The target is NAD(P)H-dependent oxidoreductase.

Target sequence: MAHNILIAYFSASGVTAHAAQAMADAVGADLFEIRPQQPYTAADLDWRNKQSRSSREMTDPDARPAMAAPAPDLAGYDTVFVGFPIWWGVEPRVVDTFLDSCDFTGKTLIPFATSGGSGMPYAQNHLQTTYPALPWRTGARVGIDDAAAWAQRALQG

Starting nanobody, numbered sequentially: QVQLQESGGGLVQAGGSLRLSCTTSGFTDSILLLSWFRQAPGEEREFVGRIYVINDDTRYADSVKGRFTISRDNAKNTFYLQMNSLKTEDTAVYYCAAYSGYSGEFYWGQGTQVTVSS

All structures and binding effects described here are computed rather than measured.

## Trial 1: Position 105

Problem: What does E to S at position 105, in the binder's CDR3 loop, do?

Solution: It gives a much poorer predicted binder. E105 rests against target G116 and hydrogen-bonds to the backbone of G117, while the variant cannot be placed reliably. Serine may be too short to reach that loop.

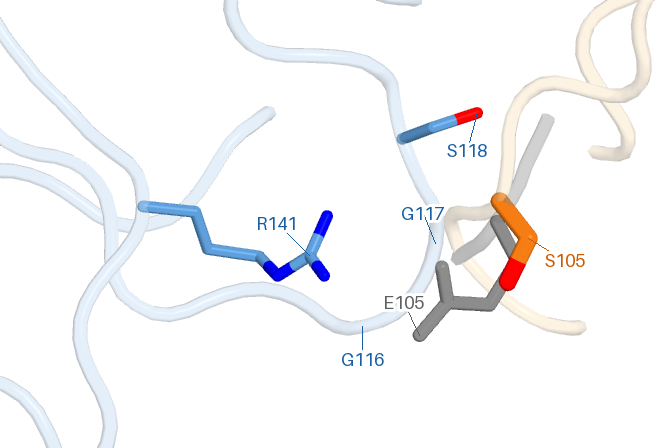
E to S at position 105 near target G116, G117 and S118, with the old side chain gray, the new one orange and target residues blue. Here and below, any dashes link polar atoms that lie close in one sampled model; some don't hold up in repeat predictions, and the text doesn't count them.

## Trial 2: Positions 33 and 52

Problem: What about L to F at position 33 (CDR1) with Y to L at position 52 (CDR2)?

Solution: The pair makes a better predicted binder and becomes the parent sequence. Both positions lose target W88, while F33 keeps Y122 and L52 keeps T59. The tyrosine's hydrogen bond to the target's M58 backbone goes, and binder E105 gains one to target S118. An aromatic partner may suit Y122, but neither substitution can take sole credit here.

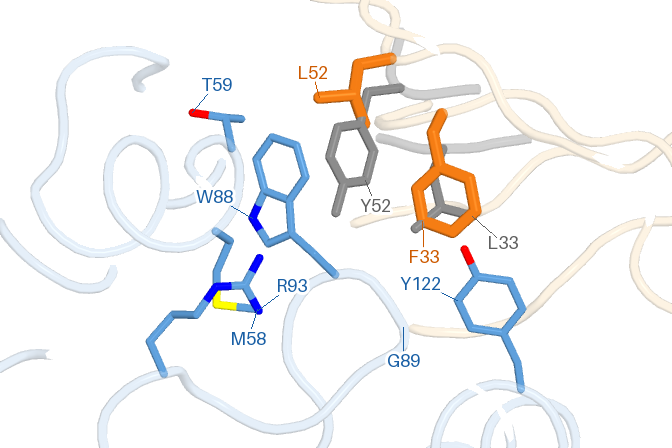
L to F at position 33 and Y to L at position 52, with target M58, T59, W88 and Y122.

## Trial 3: Position 52

Problem: How does L to K at position 52 fare?

Solution: The result is a far poorer predicted binder, with no dependable bound arrangement. L52 sits against target T59, and partly burying a charge there is probably costly.

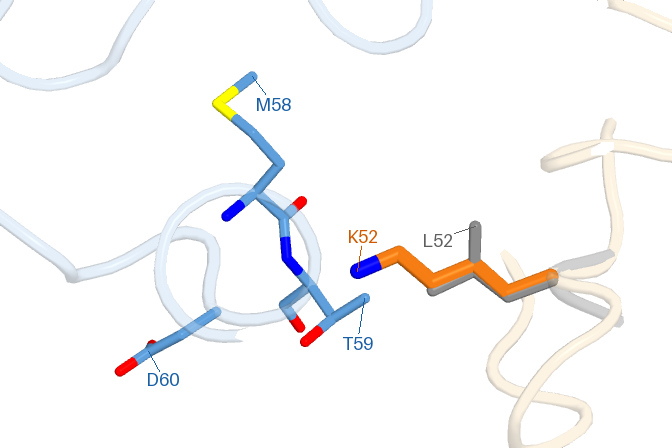
L to K at position 52, overlaid on the parent's pose beside target M58, T59 and D60.

## Trial 4: Position 102

Problem: What follows from Y to E at position 102, in CDR3?

Solution: This is a better predicted binder, and the new parent sequence. Glutamate keeps the tyrosine's contact with target W47 and adds a salt bridge to R48, the likely source of the gain.

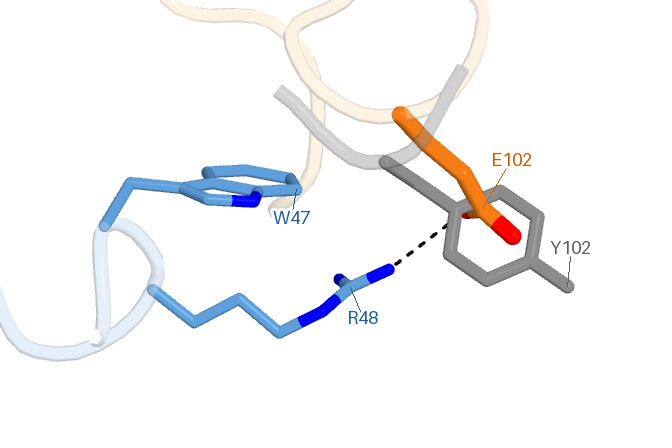
Y to E at position 102, with target W47 and R48.

## Trial 5: Position 105

Problem: What happens with E to R at position 105?

Solution: The nanobody becomes a much poorer predicted binder. E105 lies against target G117 and hydrogen-bonds to both the backbone and side chain of S118. Arginine only grazes S118, plausibly because its side chain donates hydrogen bonds where an acceptor is needed.

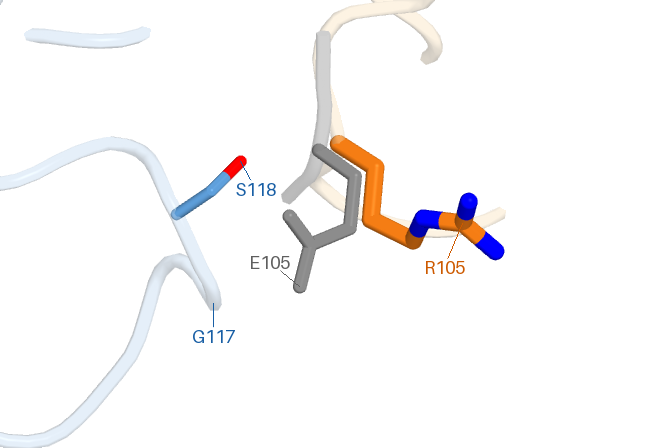
E to R at position 105, with target G117 and S118.

## Trial 6: Positions 102 and 104

Problem: How do E to Y at position 102 and G to R at position 104 combine in CDR3?

Solution: They yield a far poorer predicted binder. Y102 still touches target W47 but gives up the R48 salt bridge, undoing trial 4. R104, like the glycine, only skims the target loop around G116, so its share of the loss is unclear.

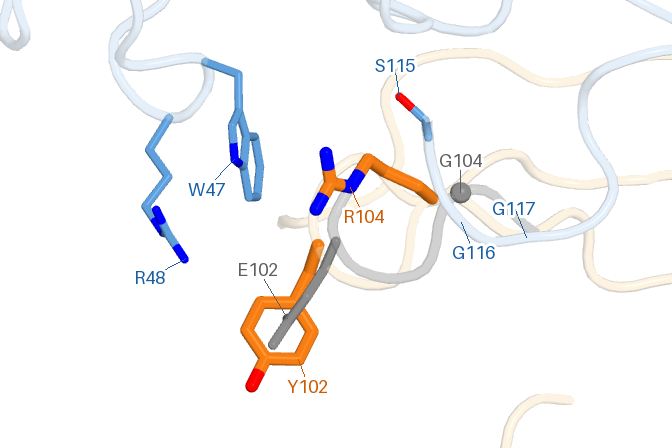
E to Y at position 102 and G to R at position 104, with target W47, R48 and G116.

## Trial 7: Positions 29 and 33

Problem: What comes of D to S at position 29 and F to L at position 33, both in CDR1?

Solution: The variant is a poorer predicted binder. Position 29 loses its salt bridge to target R48, while L33 still meets target Y122. The missing charge pair may matter, though the missing ring could too.

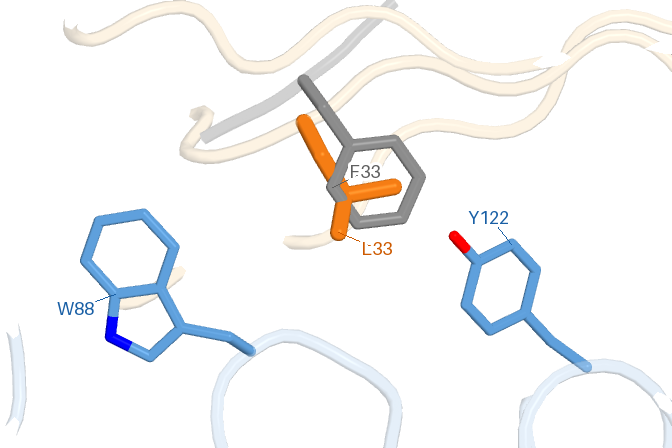
F to L at position 33, with target W88 and Y122.

## Trial 8: Position 33

Problem: What is the effect of F to R at position 33?

Solution: A much poorer predicted binder results, and it has no reliable placement on the target. F33 leans on target Y122, where a flexible, charged side chain is probably a weak substitute for a nonpolar ring.

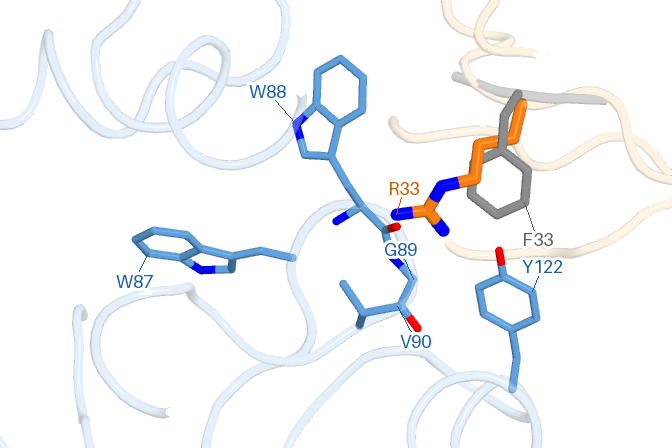
F to R at position 33, overlaid on the parent's pose near target W88, G89 and Y122.

## Trial 9: Position 52

Problem: Does L to I at position 52 change anything?

Solution: It makes a poorer predicted binder. Both isomers touch target T59, so the contacts do not explain the difference. Isoleucine's branch near the backbone may fit less comfortably.

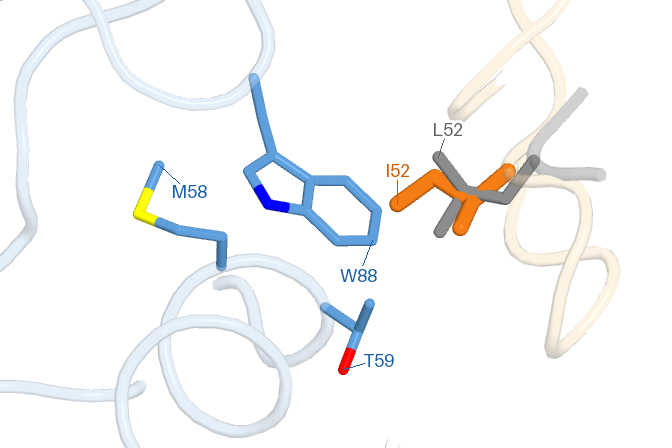
L to I at position 52, with target M58, T59 and W88.

## Trial 10: Position 54

Problem: How does I to P at position 54, in CDR2, turn out?

Solution: The proline variant is a poorer predicted binder. It keeps isoleucine's contact with target K50 and adds W88, but binder S30 loses target W47. Proline's constrained backbone may cost more than the added packing returns.

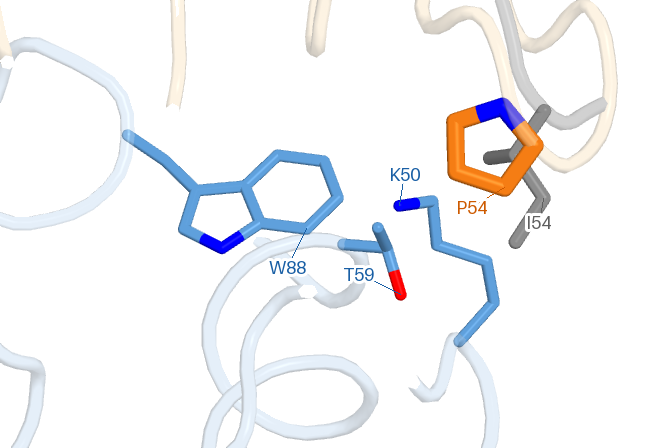
I to P at position 54, with target K50, T59 and W88.

## Trial 11: Positions 59 and 105

Problem: What about R to N at position 59, in CDR2, with E to D at position 105?

Solution: Together they give a poorer predicted binder. N59 loses arginine's hydrogen bond to target T129, whereas D105 preserves the bonds to target S118. That points toward position 59, although the shorter acid is not tested alone.

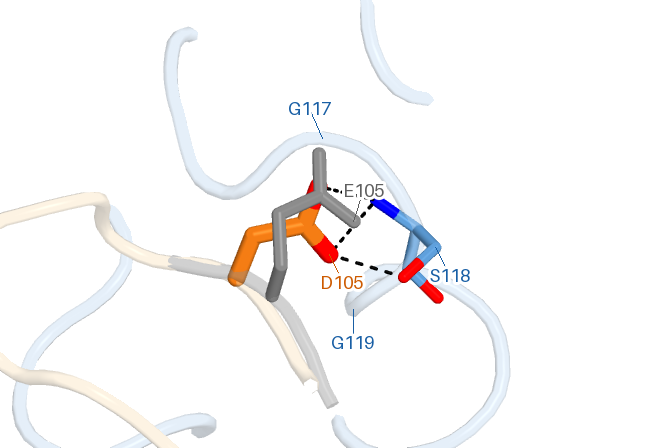
E to D at position 105, with target G117, S118 and G119.

## Trial 12: Position 33

Problem: Where does F to M at position 33 lead?

Solution: It leads to a far poorer predicted binder. Methionine still touches target Y122, but binder S30, L52 and Y99 lose interactions with target W47, T59 and G89, respectively. The rigid ring may help hold the wider interface in place.

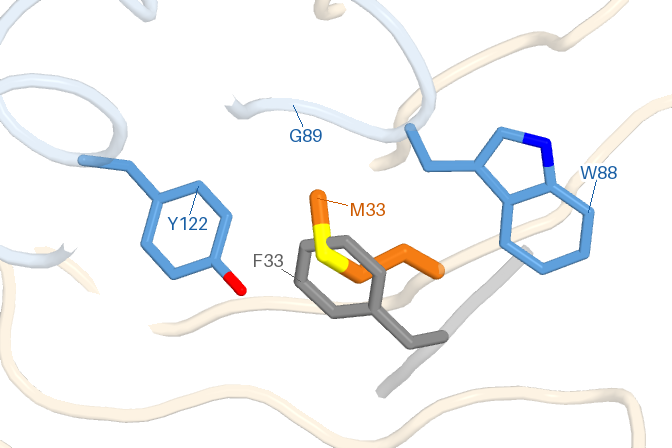
F to M at position 33, with target W88, G89 and Y122.

## Trial 13: Positions 59 and 104

Problem: What do R to K at position 59 and G to A at position 104 do?

Solution: They produce a poorer predicted binder. Lysine keeps the charge but loses the hydrogen bond to target T129. Alanine, like glycine, hardly meets target G116 and G117. Either shorter reach or a stiffer CDR3 could be responsible.

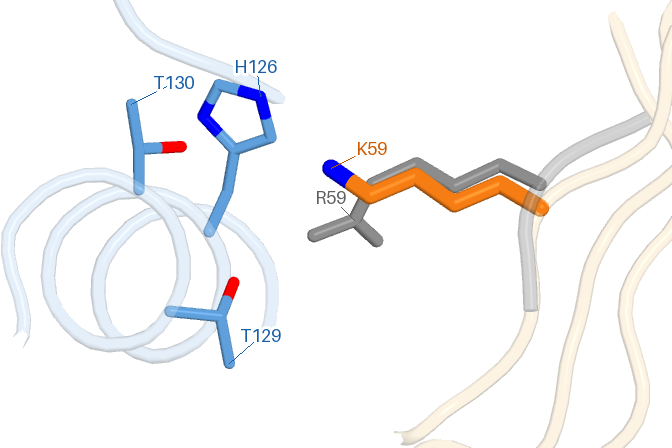
R to K at position 59, with target H126, T129 and T130.

## Trial 14: Positions 32 and 105

Problem: How does L to F at position 32, in CDR1, fare alongside E to Q at position 105?

Solution: This is a much poorer predicted binder, with no trustworthy pose. In the parent, L32 nestles against target W47 and W88, and E105 bonds to target S118. Phenylalanine may crowd the tryptophans, or neutral glutamine may hold the loop less well.

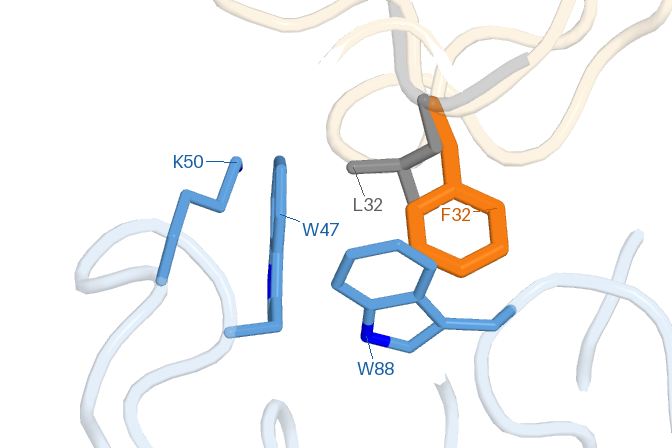
L to F at position 32, overlaid on the parent's pose near target W47, K50 and W88.

## Trial 15: Positions 30 and 57

Problem: What results from S to A at position 30 (CDR1) and D to S at position 57 (CDR2)?

Solution: The variant is a better predicted binder and takes over as the parent sequence. Position 30 touches target W47 before and after, and position 57 has no lasting contact either way. The contacts leave the gain unexplained, though nonpolar alanine may suit the tryptophan.

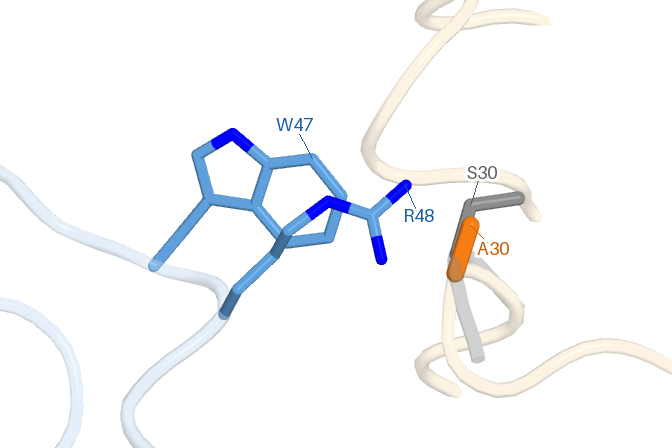
S to A at position 30, with target W47 and R48.

## Trial 16: Positions 59 and 106

Problem: What happens with R to Q at position 59 and F to Y at position 106, in CDR3?

Solution: The pair gives a far poorer predicted binder whose placement is uncertain. In this parent, R59 only brushes target H126 and T129, while F106 presses against target Y122. Burying a new hydroxyl could be costly, but the two effects cannot be separated.

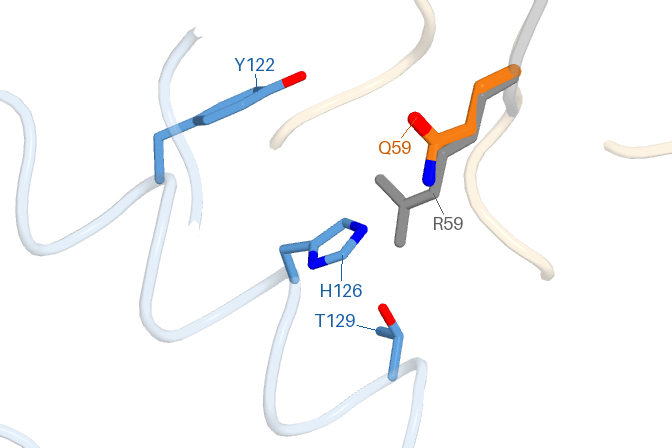
R to Q at position 59, overlaid on the parent's pose near target Y122, H126 and T129.

## What the target wants

The best design comes from trial 15. It carries A30, F33, L52, S57 and E102 and is a far better predicted binder than the start, with a moderately confident modelled interface.

Final sequence: QVQLQESGGGLVQAGGSLRLSCTTSGFTDAILFLSWFRQAPGEEREFVGRILVINDSTRYADSVKGRFTISRDNAKNTFYLQMNSLKTEDTAVYYCAAYSGESGEFYWGQGTQVTVSS

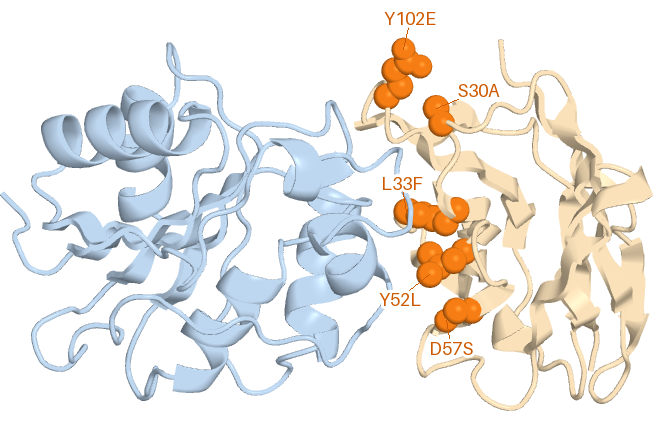
The final complex, with the target pale blue, the binder pale orange and side chains that differ from the start as orange spheres.

The predictions favor nonpolar packing on the target's aromatic residues. Binder F33 and F106 join framework F37 and F47 around target Y122. Binder A30 and L32 meet target W47, while binder L32 and Y99 cover target W88. In CDR2, leucine is preferred at position 52, against target T59, and isoleucine over proline at position 54.

They also favor acidic side chains at the polar sites: binder D29 and E102 pair with target R48, and binder E105 hydrogen-bonds to target S118.

The predictions argue against positive charge at positions 33, 52 and 105, serine at 105 and methionine at 33. Keeping D29, L32, R59, G104 and F106 also looks prudent, though that evidence comes only from paired substitutions.